Student: The target is a glycan binding protein Y3-like domain-containing protein from Mycena.

Target sequence: MLSTSLLRLGALAVLIAPTFGQSVTCISSGVTGDCSAFTTTFCSSSISVLWAQIAIGNSISACFATGVENLKCDLTAINTRDNGDTSPPSIPNCESLLSTVAAECPMGGSGVVAGEYTFTADPNSGVCHGPLGD

Starting nanobody: QVQLQESGGGLVQAGGSLRLSCAASGSSGSPYILGWYRQAPGKQREFVAISFRKFTFPAGSVKGRFTISRDNAKNTVYLQMNSLEPEDTAVYYCNVKQGGRAYWGQGTQVTVSA

In silico complex, binder last:
Amino acid sequence: MLSTSLLRLGALAVLIAPTFGQSVTCISSGVTGDCSAFTTTFCSSSISVLWAQIAIGNSISACFATGVENLKCDLTAINTRDNGDTSPPSIPNCESLLSTVAAECPMGGSGVVAGEYTFTADPNSGVCHGPLGD
Amino acid sequence: QVQLQESGGGLVQAGGSLRLSCAASGSSGSPYILGWYRQAPGKQREFVAISFRKFTFPAGSVKGRFTISRDNAKNTVYLQMNSLEPEDTAVYYCNVKQGGRAYWGQGTQVTVSA
Repeated sequence: MLSTSLLRLGALAVLIAPTFGQSVTCISSGVTGDCSAFTTTFCSSSISVLWAQIAIGNSISACFATGVENLKCDLTAINTRDNGDTSPPSIPNCESLLSTVAAECPMGGSGVVAGEYTFTADPNSGVCHGPLGD
Repeated sequence: QVQLQESGGGLVQAGGSLRLSCAASGSSGSPYILGWYRQAPGKQREFVAISFRKFTFPAGSVKGRFTISRDNAKNTVYLQMNSLEPEDTAVYYCNVKQGGRAYWGQGTQVTVSA
């Protein structure tokens, strides 16, 4: 199952990424949830409409209601670049890394291509406030 | 208004260790993003490690050697620096981002001799 999706997307994303650059780190405790339904919306809509300068250490976040009572997903892109570049994150990296985090990290996790933005997906208890989480 | 005070800098030989501390005051809520940054002479300030919620993100150049941690009860963030190298010589700054604002400490000097 995983290999079919990776074969189609991996041809574009893997050919661009550095050889040892990708890493995914799962959180080992906390709320369990499935944030996979929201990764494409976050990467294509939430971060792509924010073409402003994003300082190192600043983030773009969005909250998604899962439809399960008392369960939401918090997704984030943080500018962790090591070259001072404040341009927006790579959408292909966002989608590749967050799909992997959602599939492999039931309590949330982070993904990064070395020297680029870090992306997180985090299932949490509670509800979202605002248009995206209603 | 958040005020930050760094401590723990100093002179250390290559291969040695230091632990930096940053005490935060004047905040009634948990900081959103905590970080350590550094600036060497003639270079731009760069991030060293960031703590955000339950996540931590070391810079690639310090991954495996430096560890950021926090003690929310004391409003203090730490940077454990191991296997120090001369290129780690810099002024180290604590940073807090909260409510769209960024707050900086005054910095603490770390010098690593060969």

Tutor: All structures and binding outcomes here are computed predictions, not measurements.

Student: Numbering sequentially along each chain, the first mutant changes the binder's I to M at position 33, in CDR1, where isoleucine grazes target G57 and S59. Is there any binding benefit?

Tutor: Yes, a large predicted benefit, making this the reference, our best design so far. M33 rests against target I78, so its longer, flexible chain probably reaches nonpolar surface that isoleucine misses. The gain comes although binder Y37 loses a hydrogen bond to the target's I56 backbone and binder K97 stops packing against target G57.

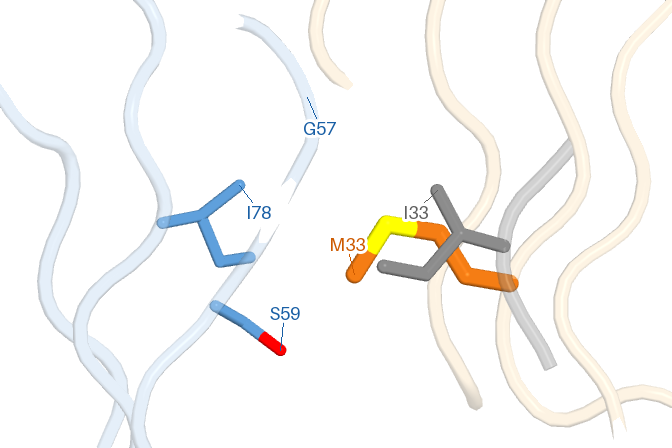
I to M at position 33 near target G57, S59 and I78, with the old side chain gray, the new one orange and target residues blue. Each close-up shows one of several predicted models, with close polar atoms joined by dashes; some don't hold up in repeat predictions, and the text doesn't count them.

Student: Binder K97, in CDR3, lies against target N58. Is K to L at position 97 beneficial, detrimental or neutral?

Tutor: Strongly detrimental in the prediction, so K97 stays. No reliable binding arrangement emerges. Leucine may be a poor neighbour for the polar asparagine.

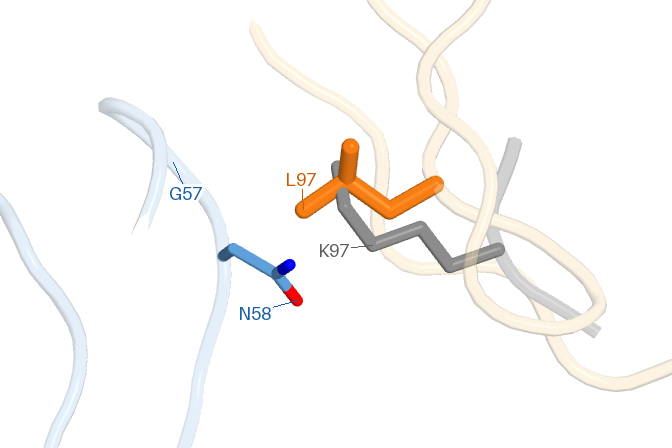
K to L at position 97, with target G57 and N58.

Student: In CDR2, binder F57 contacts target I78, S110 and T118. Is F to L at position 57 likely to make the binder stickier?

Tutor: Yes, it is predicted to be stickier and becomes the reference. L57 keeps only the contact with target T118. A smaller side chain may fit more comfortably, though the contacts alone don't explain the gain.

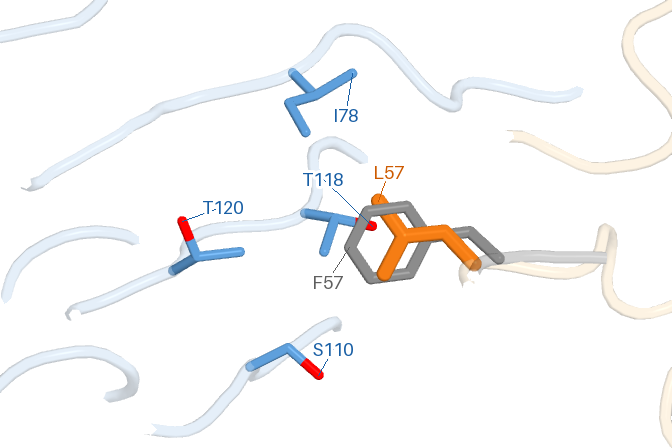
F to L at position 57, with target I78, S110, T118 and T120.

Student: Binder K54, in CDR2, touches target I27, hydrogen-bonds to the M107 backbone and forms a salt bridge with D122. Does K to R at position 54 give the target a stronger partner?

Tutor: No, a roughly equivalent one is predicted, and the reference stands. Arginine keeps those interactions and adds a hydrogen bond to the target's S29 backbone. Either long, positive side chain seems to suit the acidic D122.

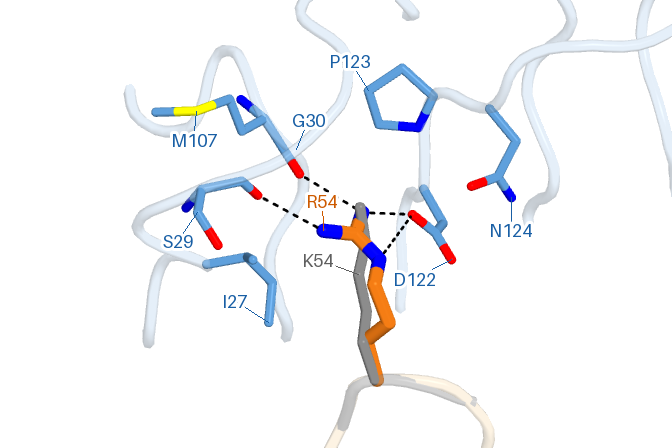
K to R at position 54, with target I27, S29, M107 and D122.

Student: The next mutant combines Y to L at position 32, I to L at position 50 and K to Q at position 54. Binder Y32, in CDR1, hydrogen-bonds to target S61; I50, in CDR2, brushes target G57, I78 and T80; and K54 pairs with target D122. How does binding change?

Tutor: Predicted binding erodes sharply, so none is kept. There is no dependable complex to inspect. Neutral glutamine cannot form the salt bridge, a plausible cause, but the replacements can't be judged separately.

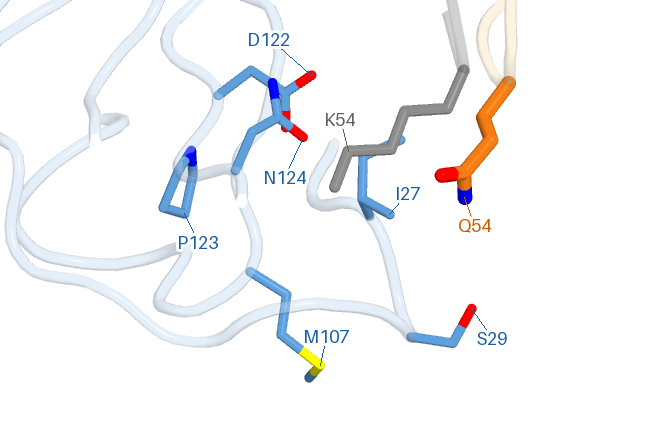
K to Q at position 54, laid onto the reference's pose, with target I27, S29, M107 and D122.

Student: Is there any benefit from Y to Q at position 32 alone, replacing the tyrosine that bonds to target S61?

Tutor: Yes, a predicted benefit, and this is the new reference. Q32 makes no lasting target contact. Binder R53 also loses its salt bridge with target D74, and binder F55 its packing against target S110. These losses leave the improvement unexplained.

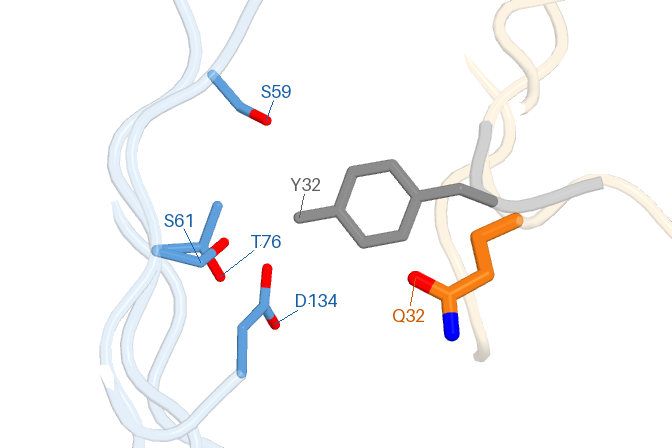
Y to Q at position 32, with target S59, S61, T76 and D134.

Student: Now take M to Q at position 33, K to R at position 54 and A to D at position 102. Binder M33 touches target I78, K54 engages target I27, M107 and D122, and A102, in CDR3, has no stable contact. Which label fits: beneficial, detrimental or neutral?

Tutor: Beneficial, as modelled, and all three enter the reference. Q33 hydrogen-bonds to the target's G57 backbone, R54 again adds the bond to target S29, and D102 skims target N58. Binder K97 gains a hydrogen bond to that asparagine. These polar contacts may help together, but no single replacement earns the credit, and arginine alone makes little difference in the earlier mutant.

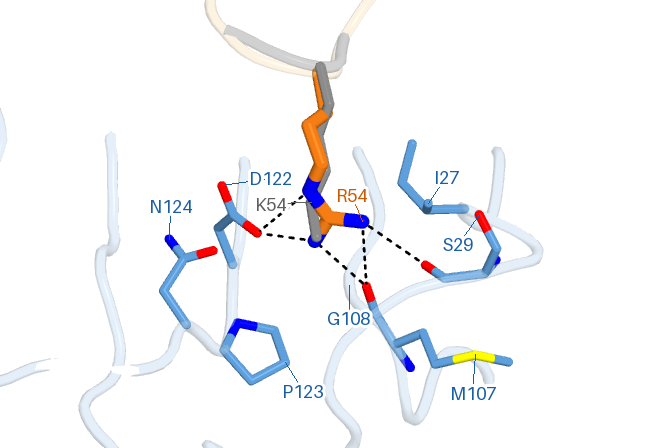
K to R at position 54 within the combined mutant, with target I27, S29, M107 and D122.

Student: Binder R54 now touches target I27, bonds to the S29 and M107 backbones and pairs with D122. Is R to W at position 54 likely to be stickier?

Tutor: No, it is predicted to be far less sticky, so R54 stays. The binder's placement becomes uncertain. Tryptophan has no charge to offer target D122, and its rigid rings may fit poorly.

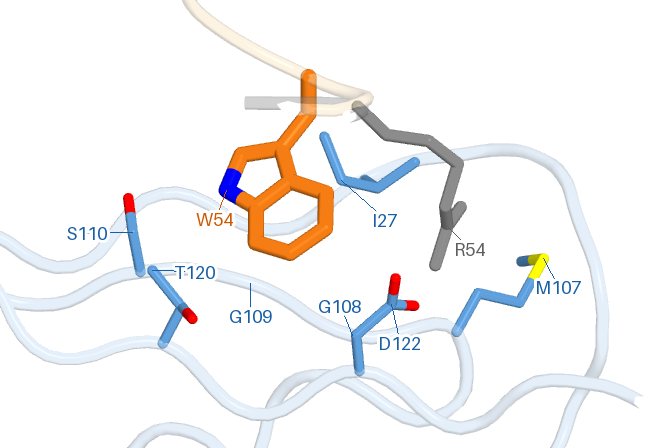
R to W at position 54, with target I27, M107 and D122.

Student: Binder G99, in CDR3, has no persistent target contact. Does G to N at position 99 make a stronger partner than the reference?

Tutor: No, the prediction is about equal, and glycine stays. Asparagine finds no steady partner on the target either, which probably explains the indifference.

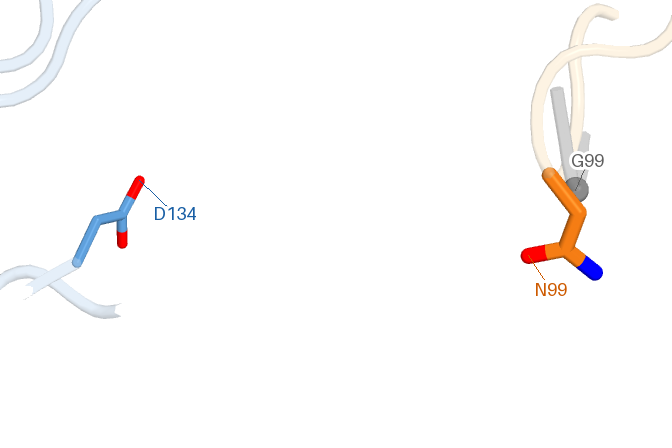
G to N at position 99, with target D134.

Student: Consider I to V at position 50, G to Q at position 99 and G to S at position 100. Binder I50 lightly touches target G57 and T80, while neither CDR3 glycine holds a contact. Briefly, what happens to binding?

Tutor: It falls steeply in the prediction, leaving the reference unchanged. None of the new residues steadily touches the target, so contacts explain little. Shortening residue 50 or restricting a flexible glycine loop could matter.

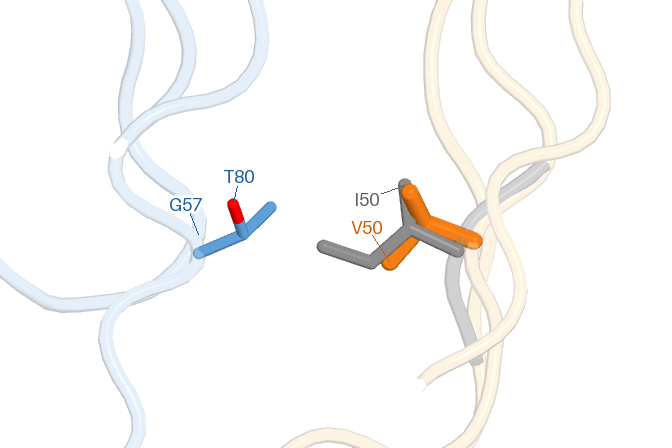
I to V at position 50, with target G57 and T80.

Student: Another mutant has F to Q at position 55, G to F at position 99 and D to K at position 102. Binder F55, in CDR2, sits against target I27, G109, T120 and D122; G99 has no regular partner; and D102 grazes target N58. Any binding benefit?

Tutor: None. It is a large predicted liability and is dropped. Q55 still touches target I27, G109 and T120, and hydrogen-bonds to S110 and the G109 backbone. K102 bonds to target N58, F99 makes no stable contact, and binder R53 regains its salt bridge with target D74. The added polar contacts may not repay losing the ring at 55, though this mutant doesn't isolate that.

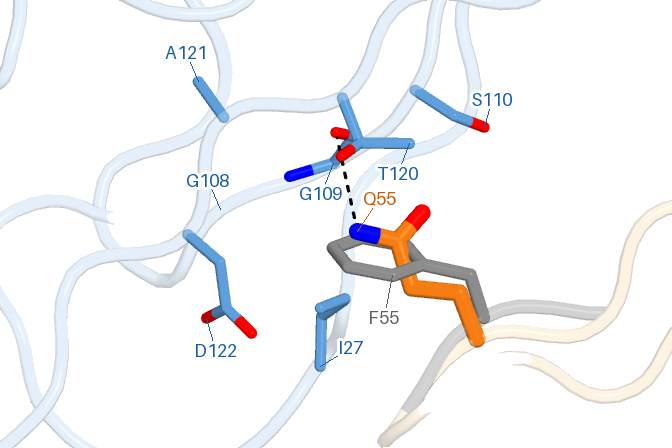
F to Q at position 55, with target I27, G109, S110, T120 and D122.

Student: Choose a label for Q to F at position 33, F to I at position 52 and R to Y at position 54 together. Binder Q33 bonds to target G57; F52, in CDR2, rests on target T76 and I78; and R54 bridges to target D122.

Tutor: Heavily detrimental, by prediction, so the reference holds. No trustworthy arrangement appears. The mutant removes a hydrogen-bonding amide, an aromatic ring and a positive charge, and any of these losses could contribute.

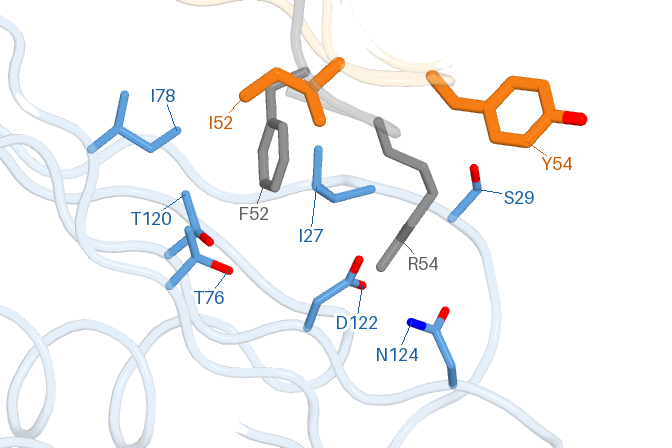
R to Y at position 54 and F to I at position 52, laid onto the reference's pose, with target I27, T76, I78 and D122.

Student: Is F to S at position 55 alone likely to be stickier, replacing the ring against target I27, G109, T120 and D122?

Tutor: No, it is expected to be much less sticky, and F55 stays. Serine only brushes target I27, S110 and T120. As with the glutamine mutant, this suggests that the patch prefers a broad nonpolar face to a polar side chain.

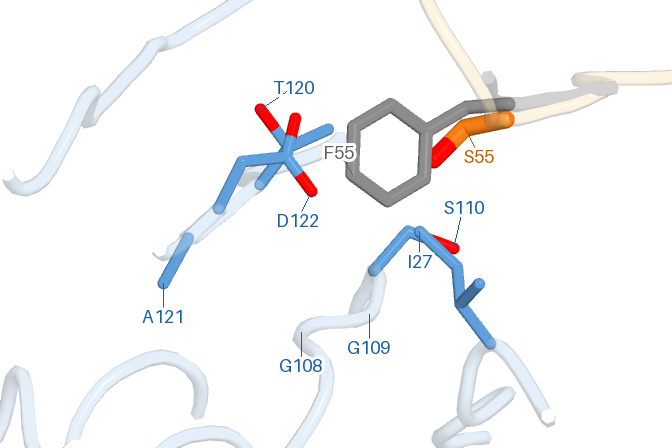
F to S at position 55, with target I27, G109, S110, T120 and D122.

Student: What about F to L at position 52 alone, where the ring covers target T76 and I78? Does the target get a stronger partner?

Tutor: No, a far weaker one is predicted, so F52 remains. Leucine keeps target T76 but loses I78, which binder I50 and L57 now contact instead. The flat ring probably spans these strand residues in a way that the aliphatic chains cannot match.

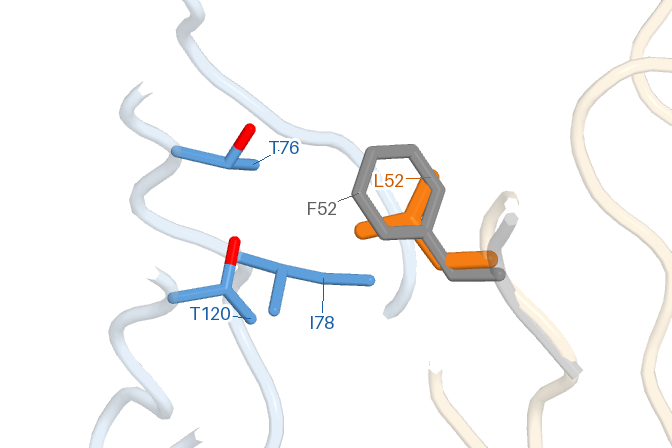
F to L at position 52, with target T76, I78 and T120.

Student: How does R to Y at position 54 alone change binding, given arginine's contacts with target I27, S29, M107 and D122?

Tutor: It greatly erodes predicted binding, and the reference stays. The binder cannot be placed with confidence. Only lysine and arginine fare well among the residues tried here, suggesting that a flexible chain carrying positive charge to target D122 matters.

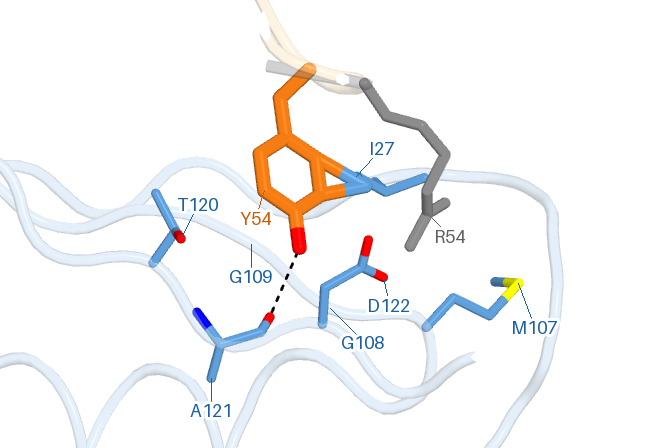
R to Y at position 54, with target I27, M107 and D122.

Student: Which design is best overall?

Tutor: The seventh mutant, predicted to bind far better than the start. It carries Y to Q at position 32, I to Q at position 33, K to R at position 54, F to L at position 57 and A to D at position 102, and its modelled interface is confident.

Final sequence: QVQLQESGGGLVQAGGSLRLSCAASGSSGSPQQLGWYRQAPGKQREFVAISFRRFTLPAGSVKGRFTISRDNAKNTVYLQMNSLEPEDTAVYYCNVKQGGRDYWGQGTQVTVSA

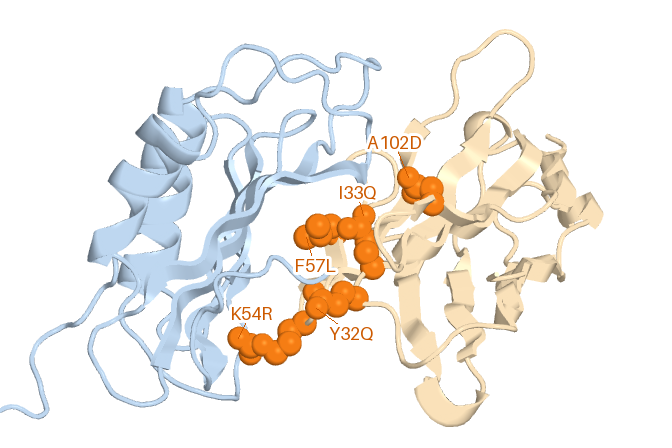
The whole final complex, with the target pale blue, the binder pale orange and side chains that differ from the start as orange spheres.

Student: What does this target want from a binder?

Tutor: The predictions favor an interface built around CDR2: phenylalanine at 52 over target T76 and I78, arginine or lysine at 54 beside target D122, and phenylalanine at 55 against target I27, G109 and T120. Leucine is preferred to phenylalanine at 57, and glutamine to tyrosine at 32.

At binder position 33, methionine reaching target I78 beats isoleucine, while the best combination uses glutamine bonded to target G57. Binder K97 supplies a polar partner for target N58. In the framework, F47 contacts target I56 and T80, and K63 bonds to target S23, though neither position is varied.

The predictions argue against aromatic residues at 54, giving up the rings at 52 or 55, leucine at 97, and assuming that extra hydrogen bonds make a better design.